# Mutating a nanobody against a Gemmata RNA methyltransferase

The target is an RNA methyltransferase from Gemmata.

Target sequence: MPGPRKTSAKATTDPQLVERVRVVLNGTRSVVEKKLFGGIAWLLNGNVCVGVWQRWLIARLGGDDVAALRDPNVRPFDITGKPMRGWVKVEPAGCATDDELRDWVQQCVAFVRTLPVK

Starting nanobody, numbered sequentially along the chain: QVQLQESGGGLVQAGGSLRLSCAASGTNFRIKAMGWYRQAPGKERELVASIIILLGINYADSVKGRFTISRDNAKNTVYLQMNSLKPEDTAVYYCAVLVTDVDDDDTISTYWGQGTQVTVSS

All structures and binding outcomes here come from computation, and none has been measured.

1. The first design mutates the starting nanobody with L55M in CDR2 and S109D in CDR3, and predicted affinity falls. Binder L55 rests in a hydrophobic patch formed by target L36, V48, F77, M84 and W87, and methionine reaches all of these except V48. D109 keeps the serine's hydrogen bond to target S8 and adds a salt bridge to target K6, which loses its hydrogen bond to binder Y111. Flexible methionine may suit the patch less well than branched leucine, but either mutation could be responsible. The starting nanobody remains the working design.

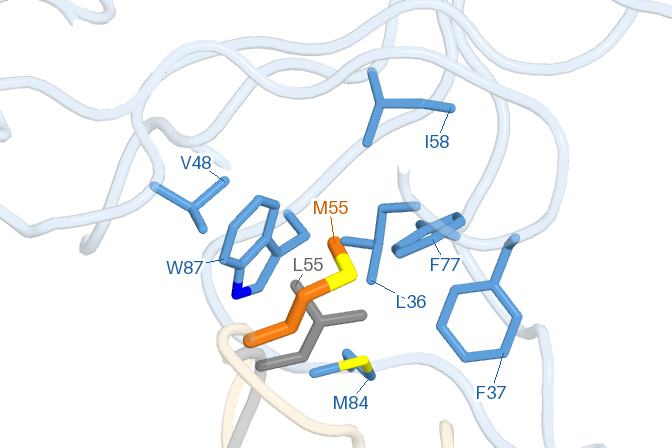
L55M, with the old side chain in gray, the new one in orange and target residues, including L36, V48, F77, M84 and W87, in blue. Throughout, dashed lines are the polar contacts of just the one model drawn; the text counts only contacts that most of the models share.

2. Pairing K32I in CDR1 with S109D is predicted to destabilize the complex. In the working design, binder K32 lies against target F37 and binder S109 hydrogen-bonds to target S8. The mutant cannot be placed reliably on the target, so there are no new contacts to explain the result. Neither mutation is kept.

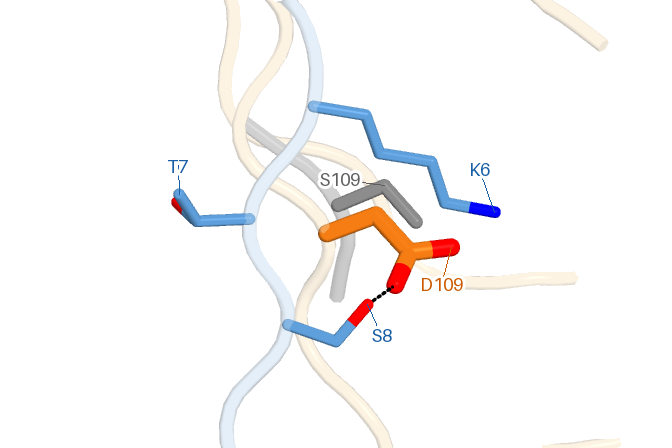
S109D beside target K6, T7 and S8.

3. With I53V and L55V, both in CDR2, predicted affinity falls. Binder residue 53 only grazes target L36 and F37, whether it is isoleucine or valine. At position 55, valine retains only target W87 from the patch that leucine covers. Valine is a carbon shorter and probably cannot reach far enough to bury that surface. The working design is unchanged.

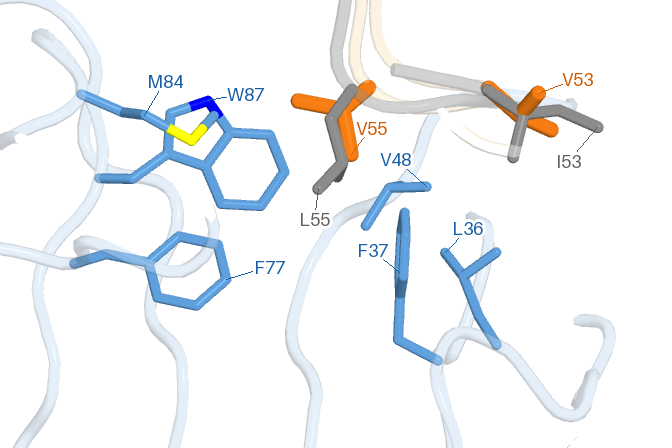
L55V and I53V with target L36, F37, V48, F77, M84 and W87.

4. The combination of I53Y and S109Q is predicted to destabilize the complex. Despite its size, Y53 merely brushes target K35 and L36. Q109 leans on target K6 but gives up the hydrogen bond to target S8, and the bond between binder Y111 and target K6 also disappears. Polar contacts seem to be traded for little new packing, and both mutations are dropped.

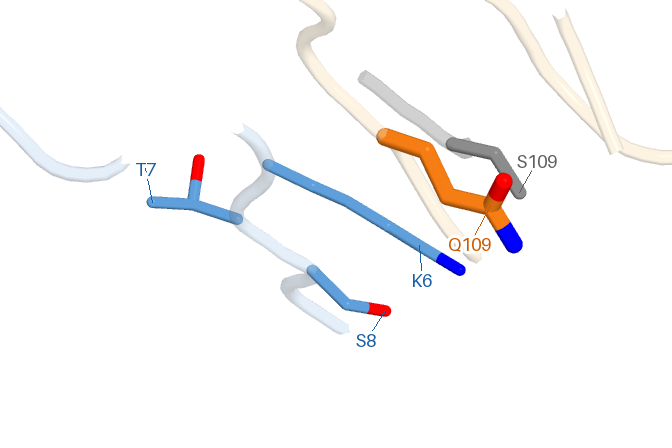
S109Q near target K6, T7 and S8.

5. I53M and Y59D, both in CDR2, leave predicted affinity about the same. M53 packs against target L36, which isoleucine hardly reaches. Binder residue 59, previously without a steady partner, forms a backbone hydrogen bond to target K82, and binder N58 bonds to that lysine's backbone. These added contacts bring no clear benefit, so the mutations are not carried forward.

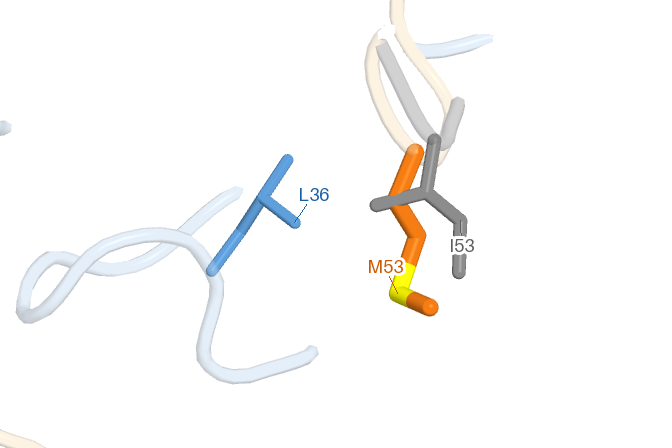
I53M next to target L36.

6. Predicted affinity falls when N58M in CDR2 accompanies S109T. Binder N58 makes only glancing contact with target M84, whereas methionine lies against both K82 and M84 of the target. T109 preserves the bond to target S8 and adds packing against target K6, while binder A33 gains contact with target F37. Binder Y111 loses its hydrogen bond to target K6. With contacts mostly gained, the structure offers no clear explanation, and the working design stands.

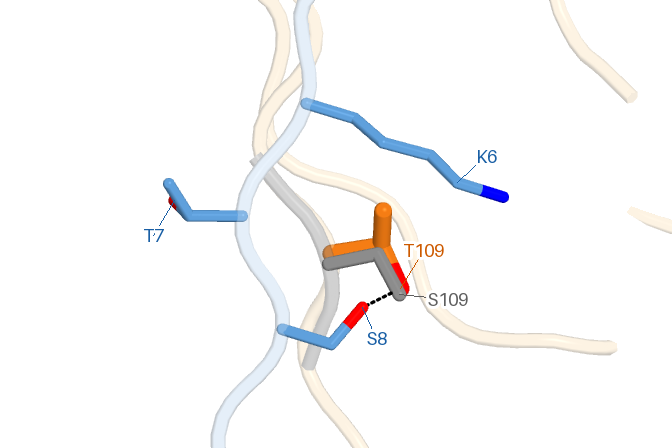
S109T alongside target K6, T7 and S8.

7. The CDR3 mutations D106N and S109T have little net effect on predicted affinity. N106 retains the backbone hydrogen bond with target A11 but, being neutral, loses the salt bridge to target K35. T109 again contacts target K6 and S8, and binder Y111 again loses its bond to K6. This suggests that neither the salt bridge nor the Y111 bond is essential, and it casts suspicion on N58M in design 6. The starting nanobody is still the working design.

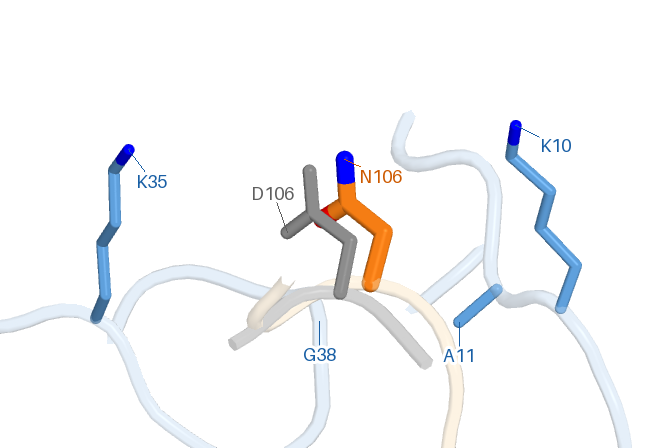
D106N with target K10, A11, K35 and G38.

8. Together, K32I in CDR1 and L98F in CDR3 are predicted to stabilize the complex. I32 packs against target F37 as lysine does, but without bringing a charge near the ring. Binder L98 only skims target F37, while the larger phenylalanine settles against target T80. Binder S50 also gains packing and a hydrogen bond with T80, and binder L55 exchanges target L36 for F37. A closer fit around target F37 and T80 is a plausible cause, though the credit cannot be divided. Both mutations enter the working design.

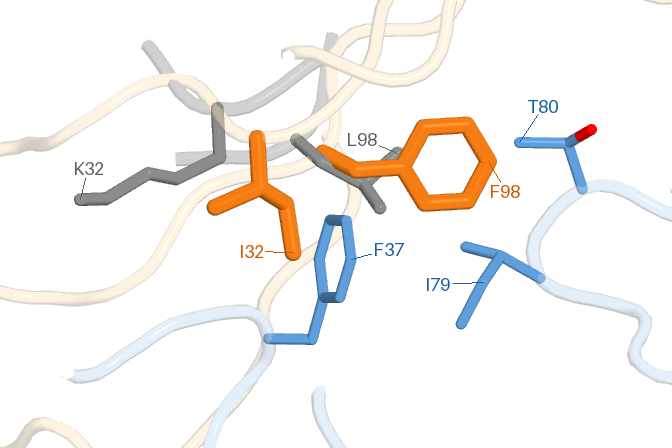
L98F and K32I with target F37, I79 and T80.

9. With S50Y in CDR2 and D106L in CDR3, predicted affinity falls sharply. In the working design, the small S50 hydrogen-bonds to target T80, while binder D106 touches target K10 and pairs its backbone with target A11. The mutant has no dependable modelled arrangement. Tyrosine may be too bulky beside T80, or leucine may suit the polar surroundings of position 106 poorly. Both are discarded.

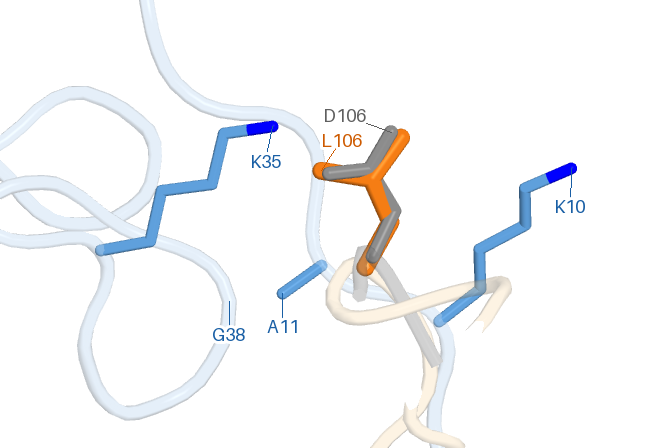
D106L among target K10, A11, K35 and G38.

10. A33N in CDR1 and Y111M in CDR3 are predicted to destabilize the complex greatly. Their own contacts change little: residue 33 still grazes target T80, and residue 111 still rests on target K6. Elsewhere, binder S50 loses its hydrogen bond and packing with T80, and binder N58 no longer packs against target K82. The larger asparagine may disturb the fit around T80, although removing the aromatic ring at 111 could also matter. The working design keeps A33 and Y111.

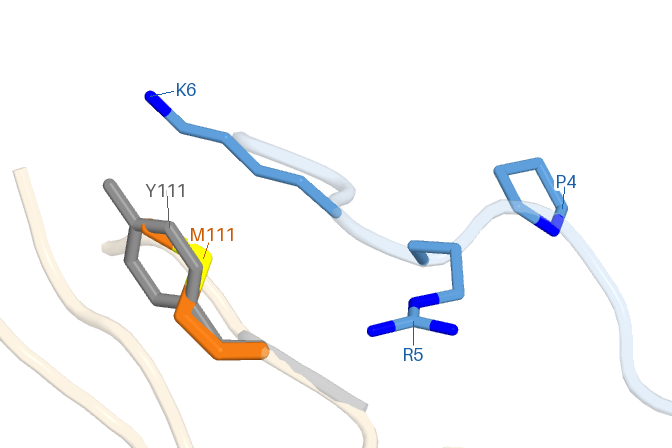
Y111M beside target P4, R5 and K6.

11. Introducing L55Y in CDR2 and T110N in CDR3 makes predicted affinity fall steeply. Binder L55 sits among target F37, V48, F77, M84 and W87, and binder T110 shares a backbone hydrogen bond with target T7. The mutant's position on the target is uncertain. Since asparagine could in principle make the same backbone bond, the likelier problem is a large, hydroxyl-bearing ring in the hydrophobic patch. Neither mutation is retained.

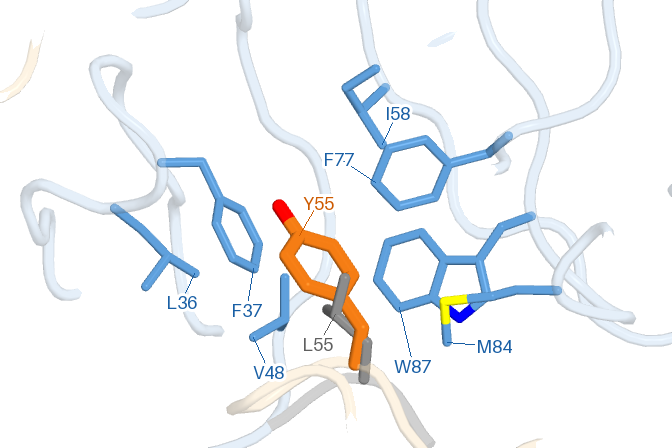
L55Y with target residues including F37, V48, F77, M84 and W87.

12. When CDR3 carries D106N and S109K, predicted affinity rises. The nanobody shifts on the target. Residue 106 exchanges its contact with target K10 and its backbone bond to target A11 for packing against A11, and K109 leaves target S8 without finding a steady partner. Binder R30 now packs against target F37 and G38 and hydrogen-bonds to the F37 backbone. Meanwhile, binder I52, L55 and D105 lose packing with target T80, F37 and K35, respectively. The gain may come from the overall repositioning, since the mutated residues' own contacts do not account for it. Both mutations join the working design.

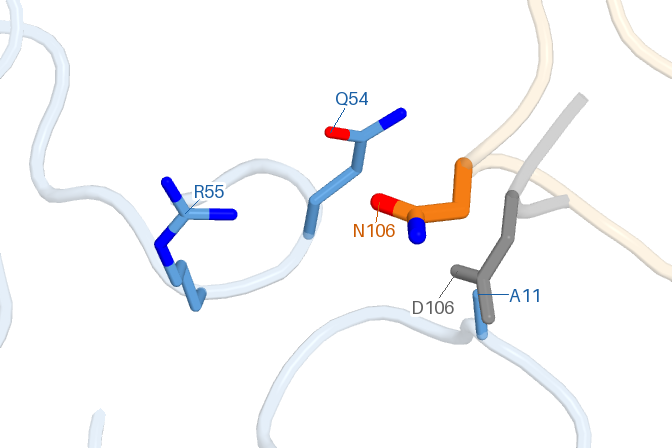
D106N with target A11, Q54 and R55, the old binder overlaid on the new pose.

13. The reversions F98L and N106D are predicted to destabilize the complex severely. In the working design, binder F98 covers target I79 and T80, and binder N106 rests against target A11. No trustworthy placement emerges for the mutant. Losing the ring's broad surface may be costly, as may restoring a negative charge in the shifted loop, but this design cannot separate the two. F98 and N106 stay.

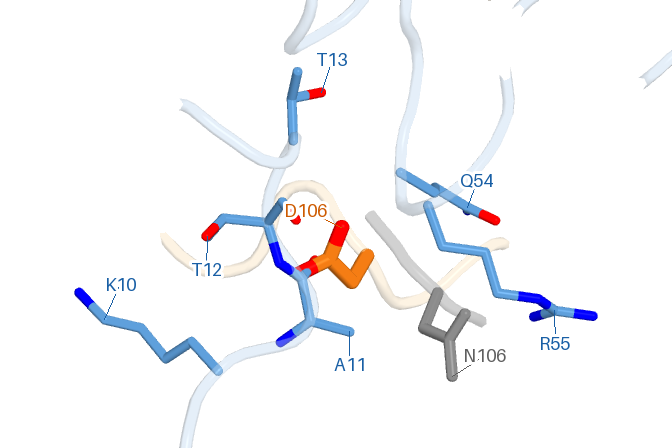
N106D near target K10, A11, Q54 and R55, the variant overlaid on the earlier design's pose.

14. A33F in CDR1 with D105N in CDR3 produces a large fall in predicted affinity. Binder A33 lies at the edge of target I79 and T80. Binder D105 hydrogen-bonds to target W53 and the backbone of target G38, uses its own backbone to bond with target A11 and Q54, and packs against W53 and Q54. The mutant complex is too uncertain to interpret. Phenylalanine may not fit at 33, and replacing an aspartate oxygen with a hydrogen-bond donor may upset the network at 105. Both mutations are set aside.

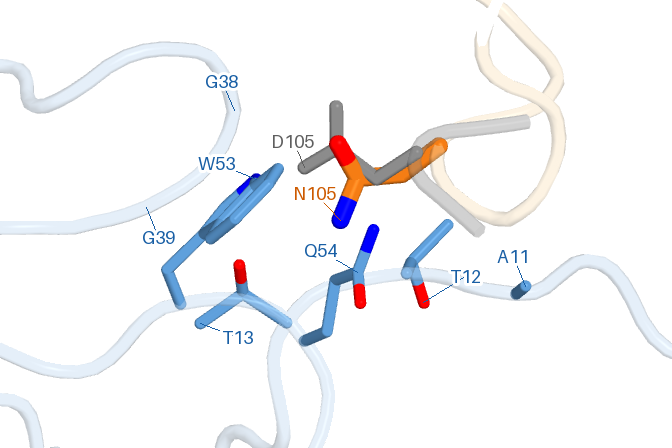
D105N near target A11, G38, W53 and Q54, the variant overlaid on the earlier design's pose.

15. Combining L55I with F98L is predicted to destabilize the complex strongly. The mutations alter two hydrophobic contacts at once: binder L55 against target L36, V48, F77, M84 and W87, and binder F98 against target I79 and T80. The mutant's contacts cannot be assigned with confidence. Design 13 shares F98L and fares similarly, which points toward loss of the ring without proving it. The working design does not change.

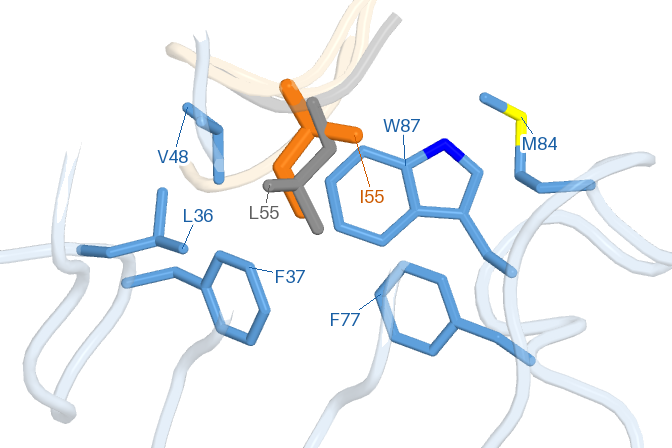
L55I with target L36, F37, V48, F77, M84 and W87.

16. With L55I in CDR2 and V99T in CDR3, predicted affinity rises. I55 keeps target L36, F77, M84 and W87 while losing V48, and binder residue 99 has no steady target contact before or after. The contacts alone do not explain the gain. Isoleucine's branching may suit the patch, or threonine may influence the shape of CDR3. The result also makes F98L the more probable cause of the fall in design 15. Both mutations are kept.

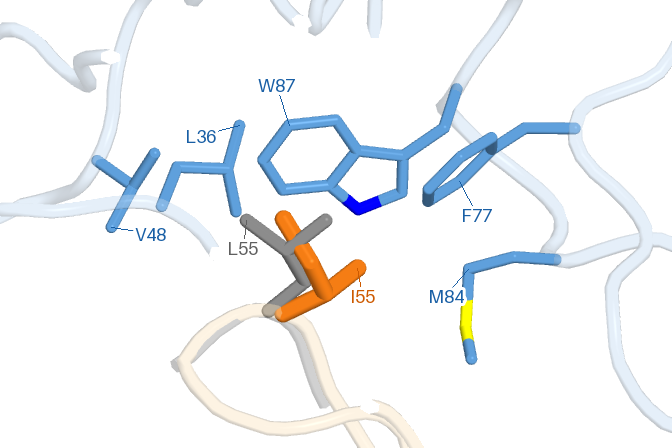
L55I amid target L36, V48, F77, M84 and W87.

Design 16 is the best overall, with predicted affinity far above that of the starting nanobody. It carries K32I, L55I, L98F, V99T, D106N and S109K, and its interface is modelled with confidence.

Final sequence: QVQLQESGGGLVQAGGSLRLSCAASGTNFRIIAMGWYRQAPGKERELVASIIILIGINYADSVKGRFTISRDNAKNTVYLQMNSLKPEDTAVYYCAVFTTDVDDDNTIKTYWGQGTQVTVSS

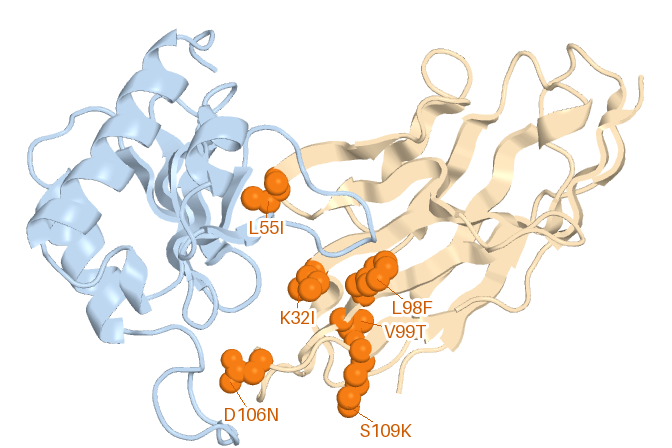
The whole final complex, with the target in pale blue, the binder in pale orange and side chains that differ from the start as orange spheres.

Against this target, the predictions favor a hydrophobic center built from all three CDRs. Binder position 55 does best with a medium-sized, branched side chain, isoleucine or leucine, against target L36, F77, M84 and W87, with binder I52 and L54 extending the nonpolar surface. Binder I32, on target F37, W53 and I79, is favored in partnership with aromatic F98, on target I79 and T80. Every design that combines I32 with L98 lacks a reliable placement.

Around that center, the favored design keeps specific polar contacts. Binder Y37 and the small S50 hydrogen-bond to target T80, while binder N58, Y59 and acidic D61 engage target K82. Binder R30 bonds to the backbone of target F37, and binder D105 to target G38, W53 and Q54. Neutral N106 and basic K109 are favored as a pair.

The predictions argue against valine, methionine or tyrosine at binder position 55, larger residues at 33 and 50, a return to leucine at 98 and replacement of D105, although each is tested only alongside another mutation. They also show no reward for extra contact with target K6 from binder position 109.